# A nanobody interface with a DUF5018 protein

The target is a DUF5018 domain-containing protein from Bacteroidota, possibly a single domain of it. Its binding site combines a strand surface with neighbouring loops, and the binder is a 124-residue nanobody.

Target sequence: MKRYIPLFGFLLLAFSSCLKSGLDENLPKFKDAQITDVFMEYRFEDPNSTSGGSPVVRVVTLNLTNKQFLKIEDHPGASTDSVVFDVTVPPASGSFTEAERAKVSTTNLVFMSNISTAATMSAVGSAPRPGAPGDFTQPQQYLVTAADGSTRTWTIRIANFIK

Starting nanobody: EVQLVESGGGVVQPGGSLRLSCAASGFTFGYYLLEWVRQAPGKGPEWVSSIFSNGNVTLYADSVKGRFTISRDNSKNTLYLQMNSLRPEDTALYYCARGKLPTSPDDKYKRDYSSQGTLVTVSS

Numbering is sequential along each chain, with no antibody scheme. The site centres on target Asn66 to Ser79, joined by Thr36, Val84, Arg157, Ala159 and Asn160. The nanobody meets it mainly through framework residues and its second and third binding loops, CDR2 and CDR3.

All structures and outcomes here come from computational prediction, not measurement. Each round makes substitutions in the template, meaning the best design so far.

## The rim of the site and the start of CDR3

In round 1, with asparagine 56 to tyrosine and tyrosine 109 to histidine applied, predicted binding is reduced. In the template, binder Asn56 hydrogen-bonds to target Asn160 and the Ala159 backbone, while binder Tyr109 rests against target Asp74 and His75. The variant cannot be placed reliably on the target, and either substitution could be responsible.

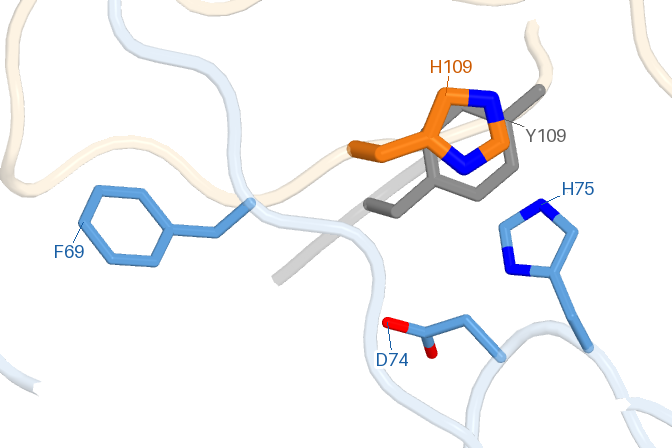
Tyrosine 109 to histidine, overlaid on the template's pose near target Asp74 and His75, with the old side chain gray, the new one orange and target residues blue. Each close-up shows one of several predicted models, with close polar atoms joined by dashes; the text counts only contacts that most of the models share.

Round 2 puts lysine 100 to proline on the binder: predicted binding is sharply up against the template. Lys100 has no stable target contact, and Pro100 only grazes target Gln68. Elsewhere, binder Leu33 gains packing against target Leu70, while binder Pro102 loses its backbone hydrogen bond to target Phe69. Proline restricts backbone rotation, so the benefit may come from shaping CDR3. This variant becomes the template.

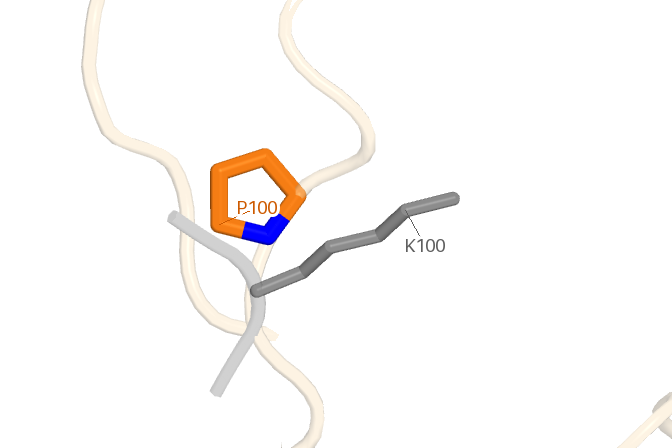
Lysine 100 to proline, with no target residue near enough to draw.

## Around target Leu70, Val84 and His75

Round 3 assesses leucine 59 to isoleucine with arginine 111 to tyrosine; the binder is predicted to underperform the template by a wide margin. Binder Leu59 lies against target Leu70, and binder Arg111 hydrogen-bonds to the target Asp74 backbone. No dependable pose emerges for the variant. Isoleucine's different branching could disturb the packing, or tyrosine could be a poor stand-in for a long, flexible hydrogen-bond donor.

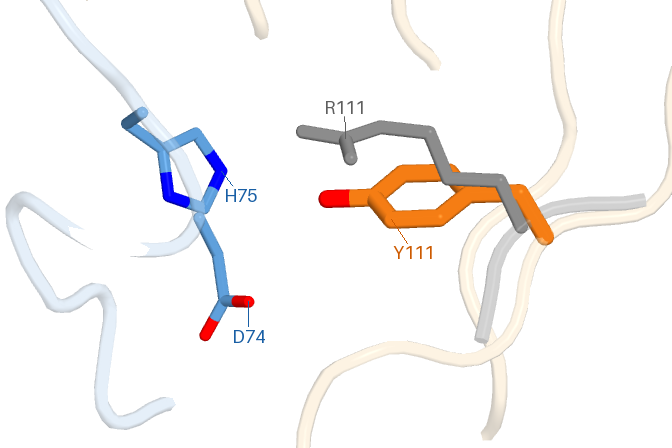
Arginine 111 to tyrosine, overlaid on the template's pose beside target Asp74 and His75.

If you change phenylalanine 52 to alanine and asparagine 54 to phenylalanine, as in round 4, modelled binding goes down steeply. Binder Phe52 covers target Gln68, Leu70 and Val84, and binder Asn54 hydrogen-bonds to target Asn160. The variant's placement is uncertain, plausibly because it gives up both a ring over a largely nonpolar patch and a polar group at its edge.

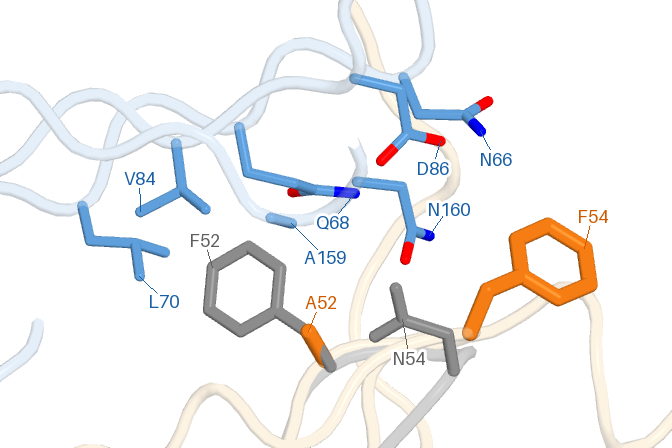
Phenylalanine 52 to alanine and asparagine 54 to phenylalanine, overlaid on the template's pose near target Gln68, Leu70, Val84 and Asn160.

Applied to the template in round 5, phenylalanine 52 to methionine with arginine 111 to lysine strongly disfavors predicted binding. The pair preserves hydrophobicity and positive charge, yet yields no trustworthy pose. The flat ring on target Leu70 and Val84, or the guanidinium group of the arginine facing target Asp74, may matter more than broad chemical class.

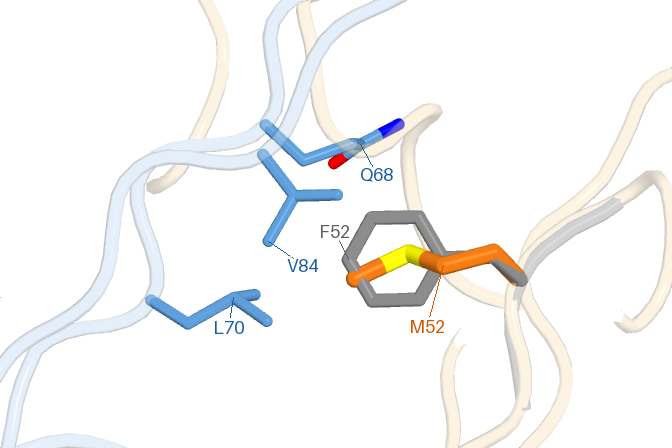
Phenylalanine 52 to methionine, overlaid on the template's pose at target Gln68, Leu70 and Val84.

In round 6, one would expect the variant with leucine 59 to valine and tyrosine 109 to methionine to bind far more weakly than the template. Binder Tyr109 by now packs against target Leu70, Asp74 and His75 and hydrogen-bonds to His75. Methionine lacks its ring and hydroxyl, and valine has less reach than leucine toward target Leu70. Without a reliable pose, the new contacts are unknown.

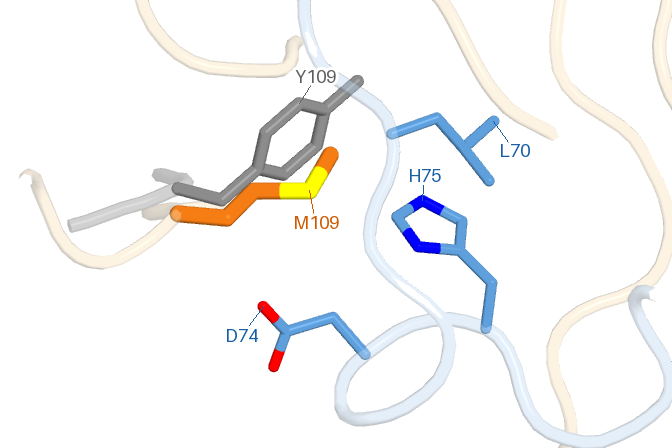
Tyrosine 109 to methionine beside target Leu70, Asp74 and His75.

## Along target Asn66 to Lys71

In round 7, with serine 53 to arginine and threonine 103 to glycine applied, predicted binding is enhanced. Neither original residue holds a lasting target contact. Binder Arg53 now hydrogen-bonds to target Asn66, and binder Gly103 forms a backbone-to-backbone hydrogen bond with target Lys67, although binder Tyr109 leaves target Leu70. Arginine's reach and glycine's backbone freedom may each help, and both enter the template.

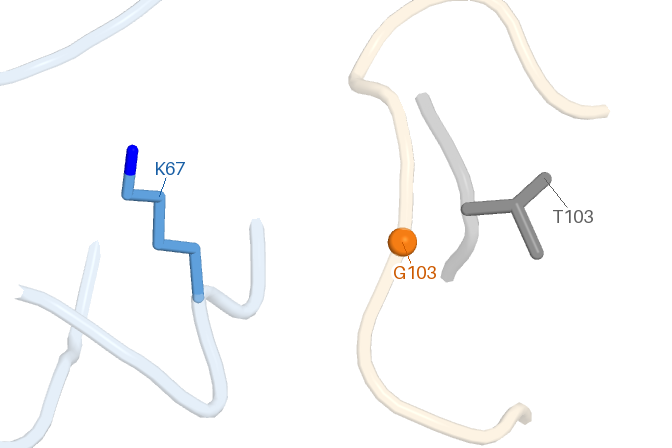
Threonine 103 to glycine next to target Lys67.

Round 8 puts arginine 53 to histidine and proline 102 to tyrosine on the binder: computed binding is far down against the template. Histidine may be too short to reach target Asn66, while tyrosine replaces a compact proline nestled against target Asn66, Lys67 and Gln68. The variant has no well-defined placement, leaving both explanations open.

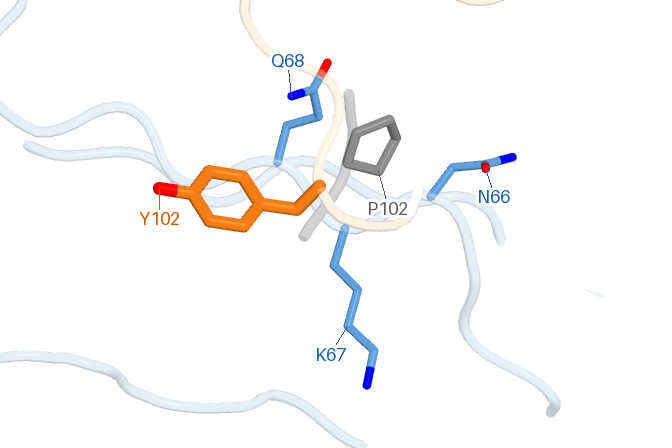
Proline 102 to tyrosine, overlaid on the template's pose along target Asn66, Lys67 and Gln68.

Round 9 assesses phenylalanine 52 to asparagine with leucine 101 to histidine; the binder is predicted to underperform the template. Asn52 gives up the ring's packing on target Gln68, Leu70 and Val84 and merely brushes Ala159. His101 loses leucine's faint contact with target Gln68. Binder Tyr109 regains target Leu70, but apparently cannot make up for these losses.

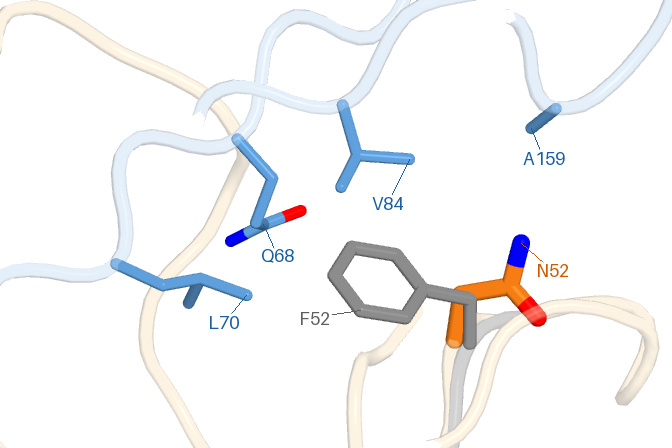
Phenylalanine 52 to asparagine among target Gln68, Leu70, Val84 and Ala159.

If you change proline 105 to glutamine, as in round 10, predicted binding goes down. Binder Pro105 sits against target Thr36 and Phe69, and its backbone hydrogen-bonds to target Lys71. Gln105 keeps none of this, though binder Tyr109 picks up target Leu70. As the only substitution, it suggests that a long polar side chain fits this spot poorly.

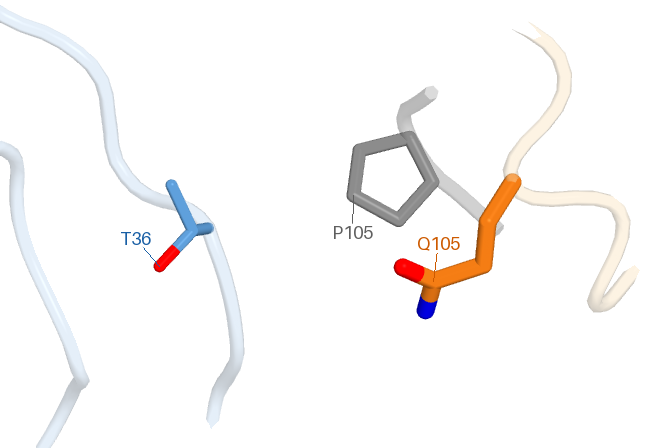
Proline 105 to glutamine near target Thr36, with the template overlaid on the variant's pose.

## Target His75 and the surface beneath CDR2

Applied to the template in round 11, serine 50 to aspartate with tyrosine 109 to phenylalanine disfavors modelled binding. Binder Ser50 only skims target Leu70 and His75, whereas Asp50 hydrogen-bonds to His75. Binder Phe109 keeps its packing on target Asp74 and His75 and adds Leu70, but loses tyrosine's hydrogen bond to His75. The missing hydroxyl, or the cost of partly burying a carboxylate, could explain the result.

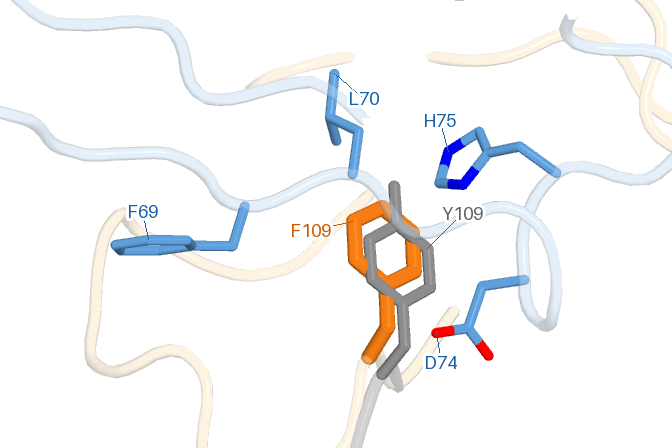
Tyrosine 109 to phenylalanine with target Phe69, Leu70, Asp74 and His75.

In round 12, one would expect the variant with valine 57 to aspartate and glycine 103 to tyrosine to bind much more weakly than the template. Binder Asp57 trades valine's packing on target Val84, Arg157 and Ala159 for a salt bridge to Arg157. Binder Tyr103 trades the backbone bond with target Lys67 for packing on Gln68 and a hydrogen bond to the Phe69 backbone, while binder Pro102 loses target Gln68. The new interactions seem worth less than those they displace.

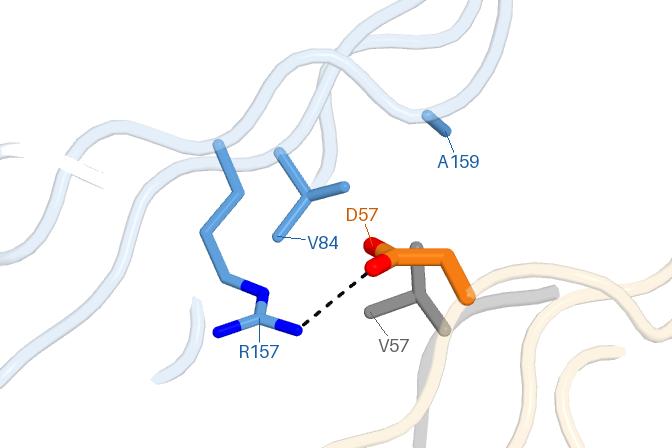
Valine 57 to aspartate facing target Val84, Arg157 and Ala159.

In round 13, with phenylalanine 52 to tryptophan and glycine 103 to serine applied, binding is predicted to be reduced. The larger ring retains target Gln68 and Val84 but misses Leu70, which binder Tyr109 now touches. Binder Ser103 loses the backbone bond and only grazes target Lys67 and Phe69. Either loss could account for the decline.

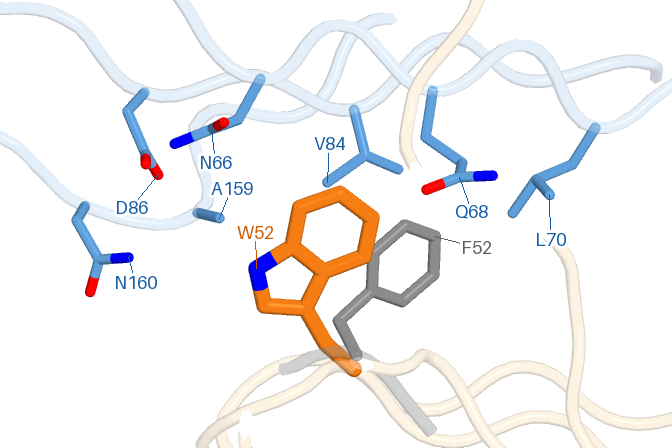
Phenylalanine 52 to tryptophan amid target residues including Gln68, Leu70 and Val84.

## Around target Gln68, Phe69 and Thr36

Round 14 puts proline 100 to serine on the binder: predicted binding is down against the template. The Pro100 backbone by now hydrogen-bonds to target Gln68, and Ser100 does the same. Elsewhere, target His75 swaps a hydrogen bond from binder Tyr109 for one from binder Arg111, and binder Ala61 and Tyr109 gain packing on target Gly77 and Leu70, respectively. With the local contact unchanged, proline's advantage again seems to lie in loop shape.

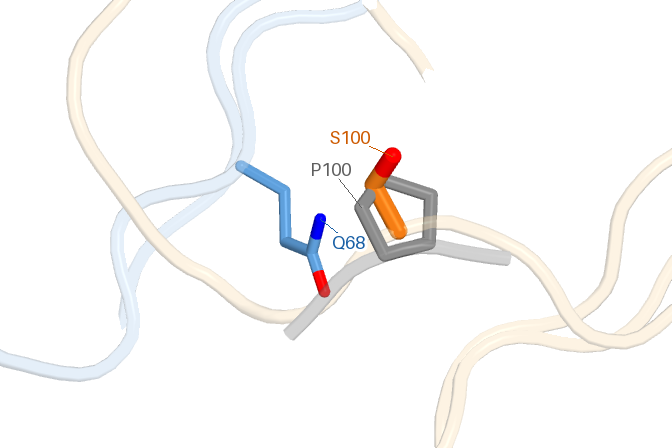
Proline 100 to serine beside target Gln68.

Round 15 assesses arginine 53 to phenylalanine with serine 104 to alanine; the binder is computed to fall far short of the template. Phenylalanine cannot supply arginine's side-chain hydrogen bonding at target Asn66, while binder Ser104 has only a marginal contact with target Phe69 to lose. That makes position 53 a suspect, but the substitutions are not separated and the variant's pose is unresolved.

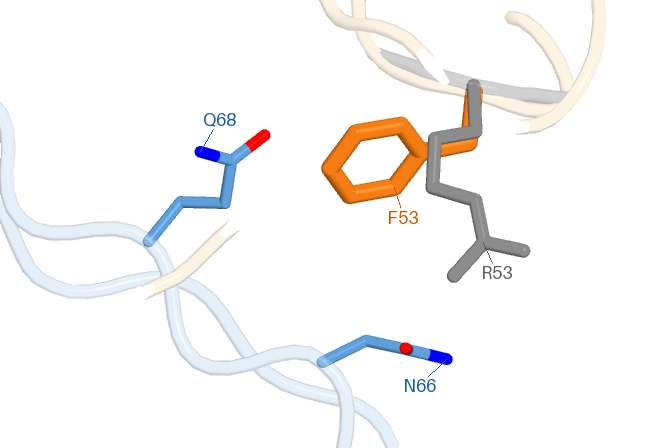
Arginine 53 to phenylalanine, overlaid on the template's pose near target Asn66 and Gln68.

If you change leucine 33 to tyrosine and proline 105 to serine, as in round 16, predicted binding drops sharply. Binder Tyr33, in the first binding loop, packs against target Gln68 and Leu70 as leucine does. Binder Ser105 keeps proline's contacts and adds a hydrogen bond to the target Thr36 backbone, and binder Ala61 gains target Gly77. The contacts do not explain this loss.

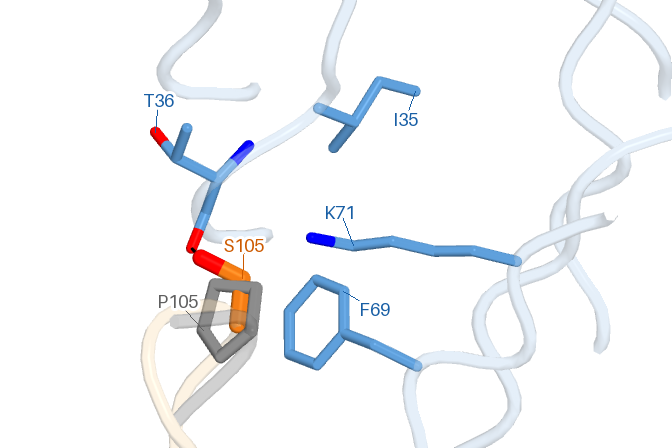
Proline 105 to serine with target Ile35, Thr36, Phe69 and Lys71.

Applied to the template in round 17, glycine 103 to tyrosine with serine 104 to phenylalanine strongly disfavors computed binding. Binder Tyr103 keeps the backbone bond to target Lys67 this time, while binder Phe104 loses serine's light touch on target Phe69. Binder Trp47 leaves target Pro76, and binder Tyr109 gains target Leu70. These modest shifts explain little, although adjacent bulky rings may strain the loop.

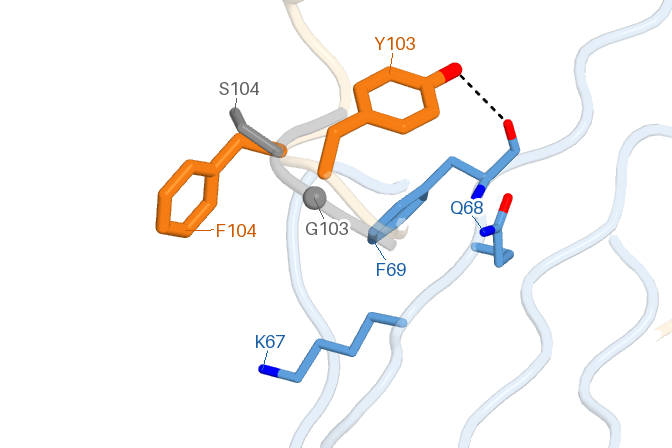
Glycine 103 to tyrosine and serine 104 to phenylalanine near target Lys67, Gln68 and Phe69, with the template overlaid on the variant's pose.

In round 18, one would expect the variant with proline 105 to alanine and lysine 110 to glutamate to bind more tightly than the template. Binder Ala105 preserves the packing on target Thr36 and Phe69 and the backbone bond to Lys71. Neither residue at binder position 110 steadily contacts the target, but binder Arg53 gains a hydrogen bond to target Gln68. A change in loop geometry or charge may be responsible, and both substitutions are kept.

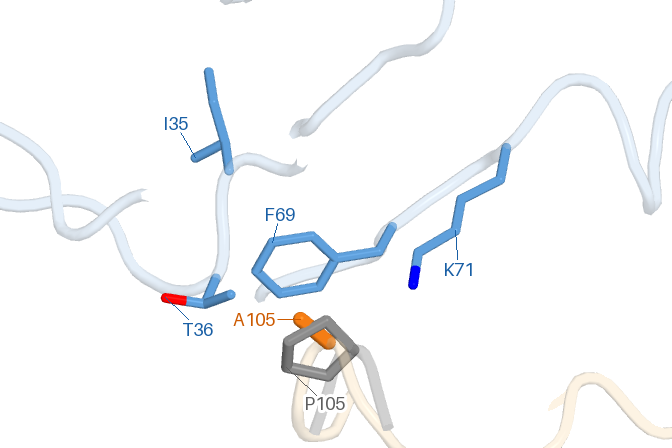
Proline 105 to alanine with target Ile35, Thr36, Phe69 and Lys71.

## The whole interface

The best design is the round 18 variant, predicted to bind far better than the start. It carries serine 53 to arginine, lysine 100 to proline, threonine 103 to glycine, proline 105 to alanine and lysine 110 to glutamate.

Final nanobody: EVQLVESGGGVVQPGGSLRLSCAASGFTFGYYLLEWVRQAPGKGPEWVSSIFRNGNVTLYADSVKGRFTISRDNSKNTLYLQMNSLRPEDTALYYCARGPLPGSADDKYERDYSSQGTLVTVSS

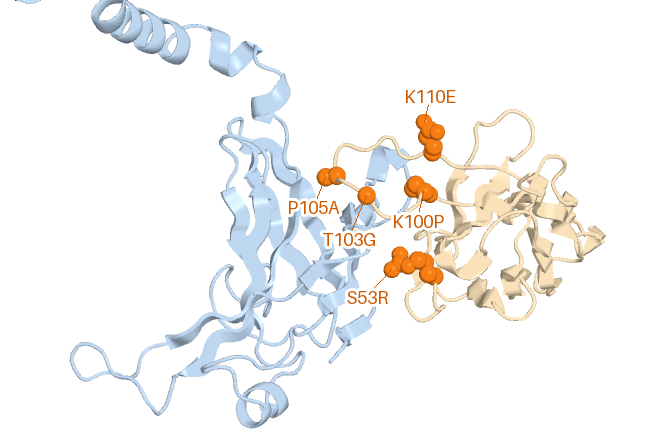
The final complex, with the target pale blue, the binder pale orange and side chains that differ from the start as orange spheres.

The predictions favor nonpolar cover over target Gln68, Leu70 and Val84, supplied by binder Leu33, Phe52, Val57 and Leu59. Around it, they favor polar partners: binder Asn54 and Asn56 for target Asn160, binder Arg53 for target Asn66 and Gln68, and binder Glu35, Tyr109 and Arg111 for target Asp74 and His75. Binder Trp47 and Asp62 hold the adjoining target loop, though neither is varied.

In CDR3, the predictions favor compact residues that let the backbone bond to the target: proline at 100 and 102, glycine at 103 and alanine at 105. Pro100 has the clearest support, since the other gains come in pairs.

Serine at 100 and glutamine at 105 are each disfavored alone. On the less certain evidence of paired substitutions, the predictions also argue against replacing Phe52, Leu59, Tyr109 or Arg111, placing aromatic rings at 53 or 102 to 104, and introducing aspartate at 50 or 57, even where it forms a new polar contact.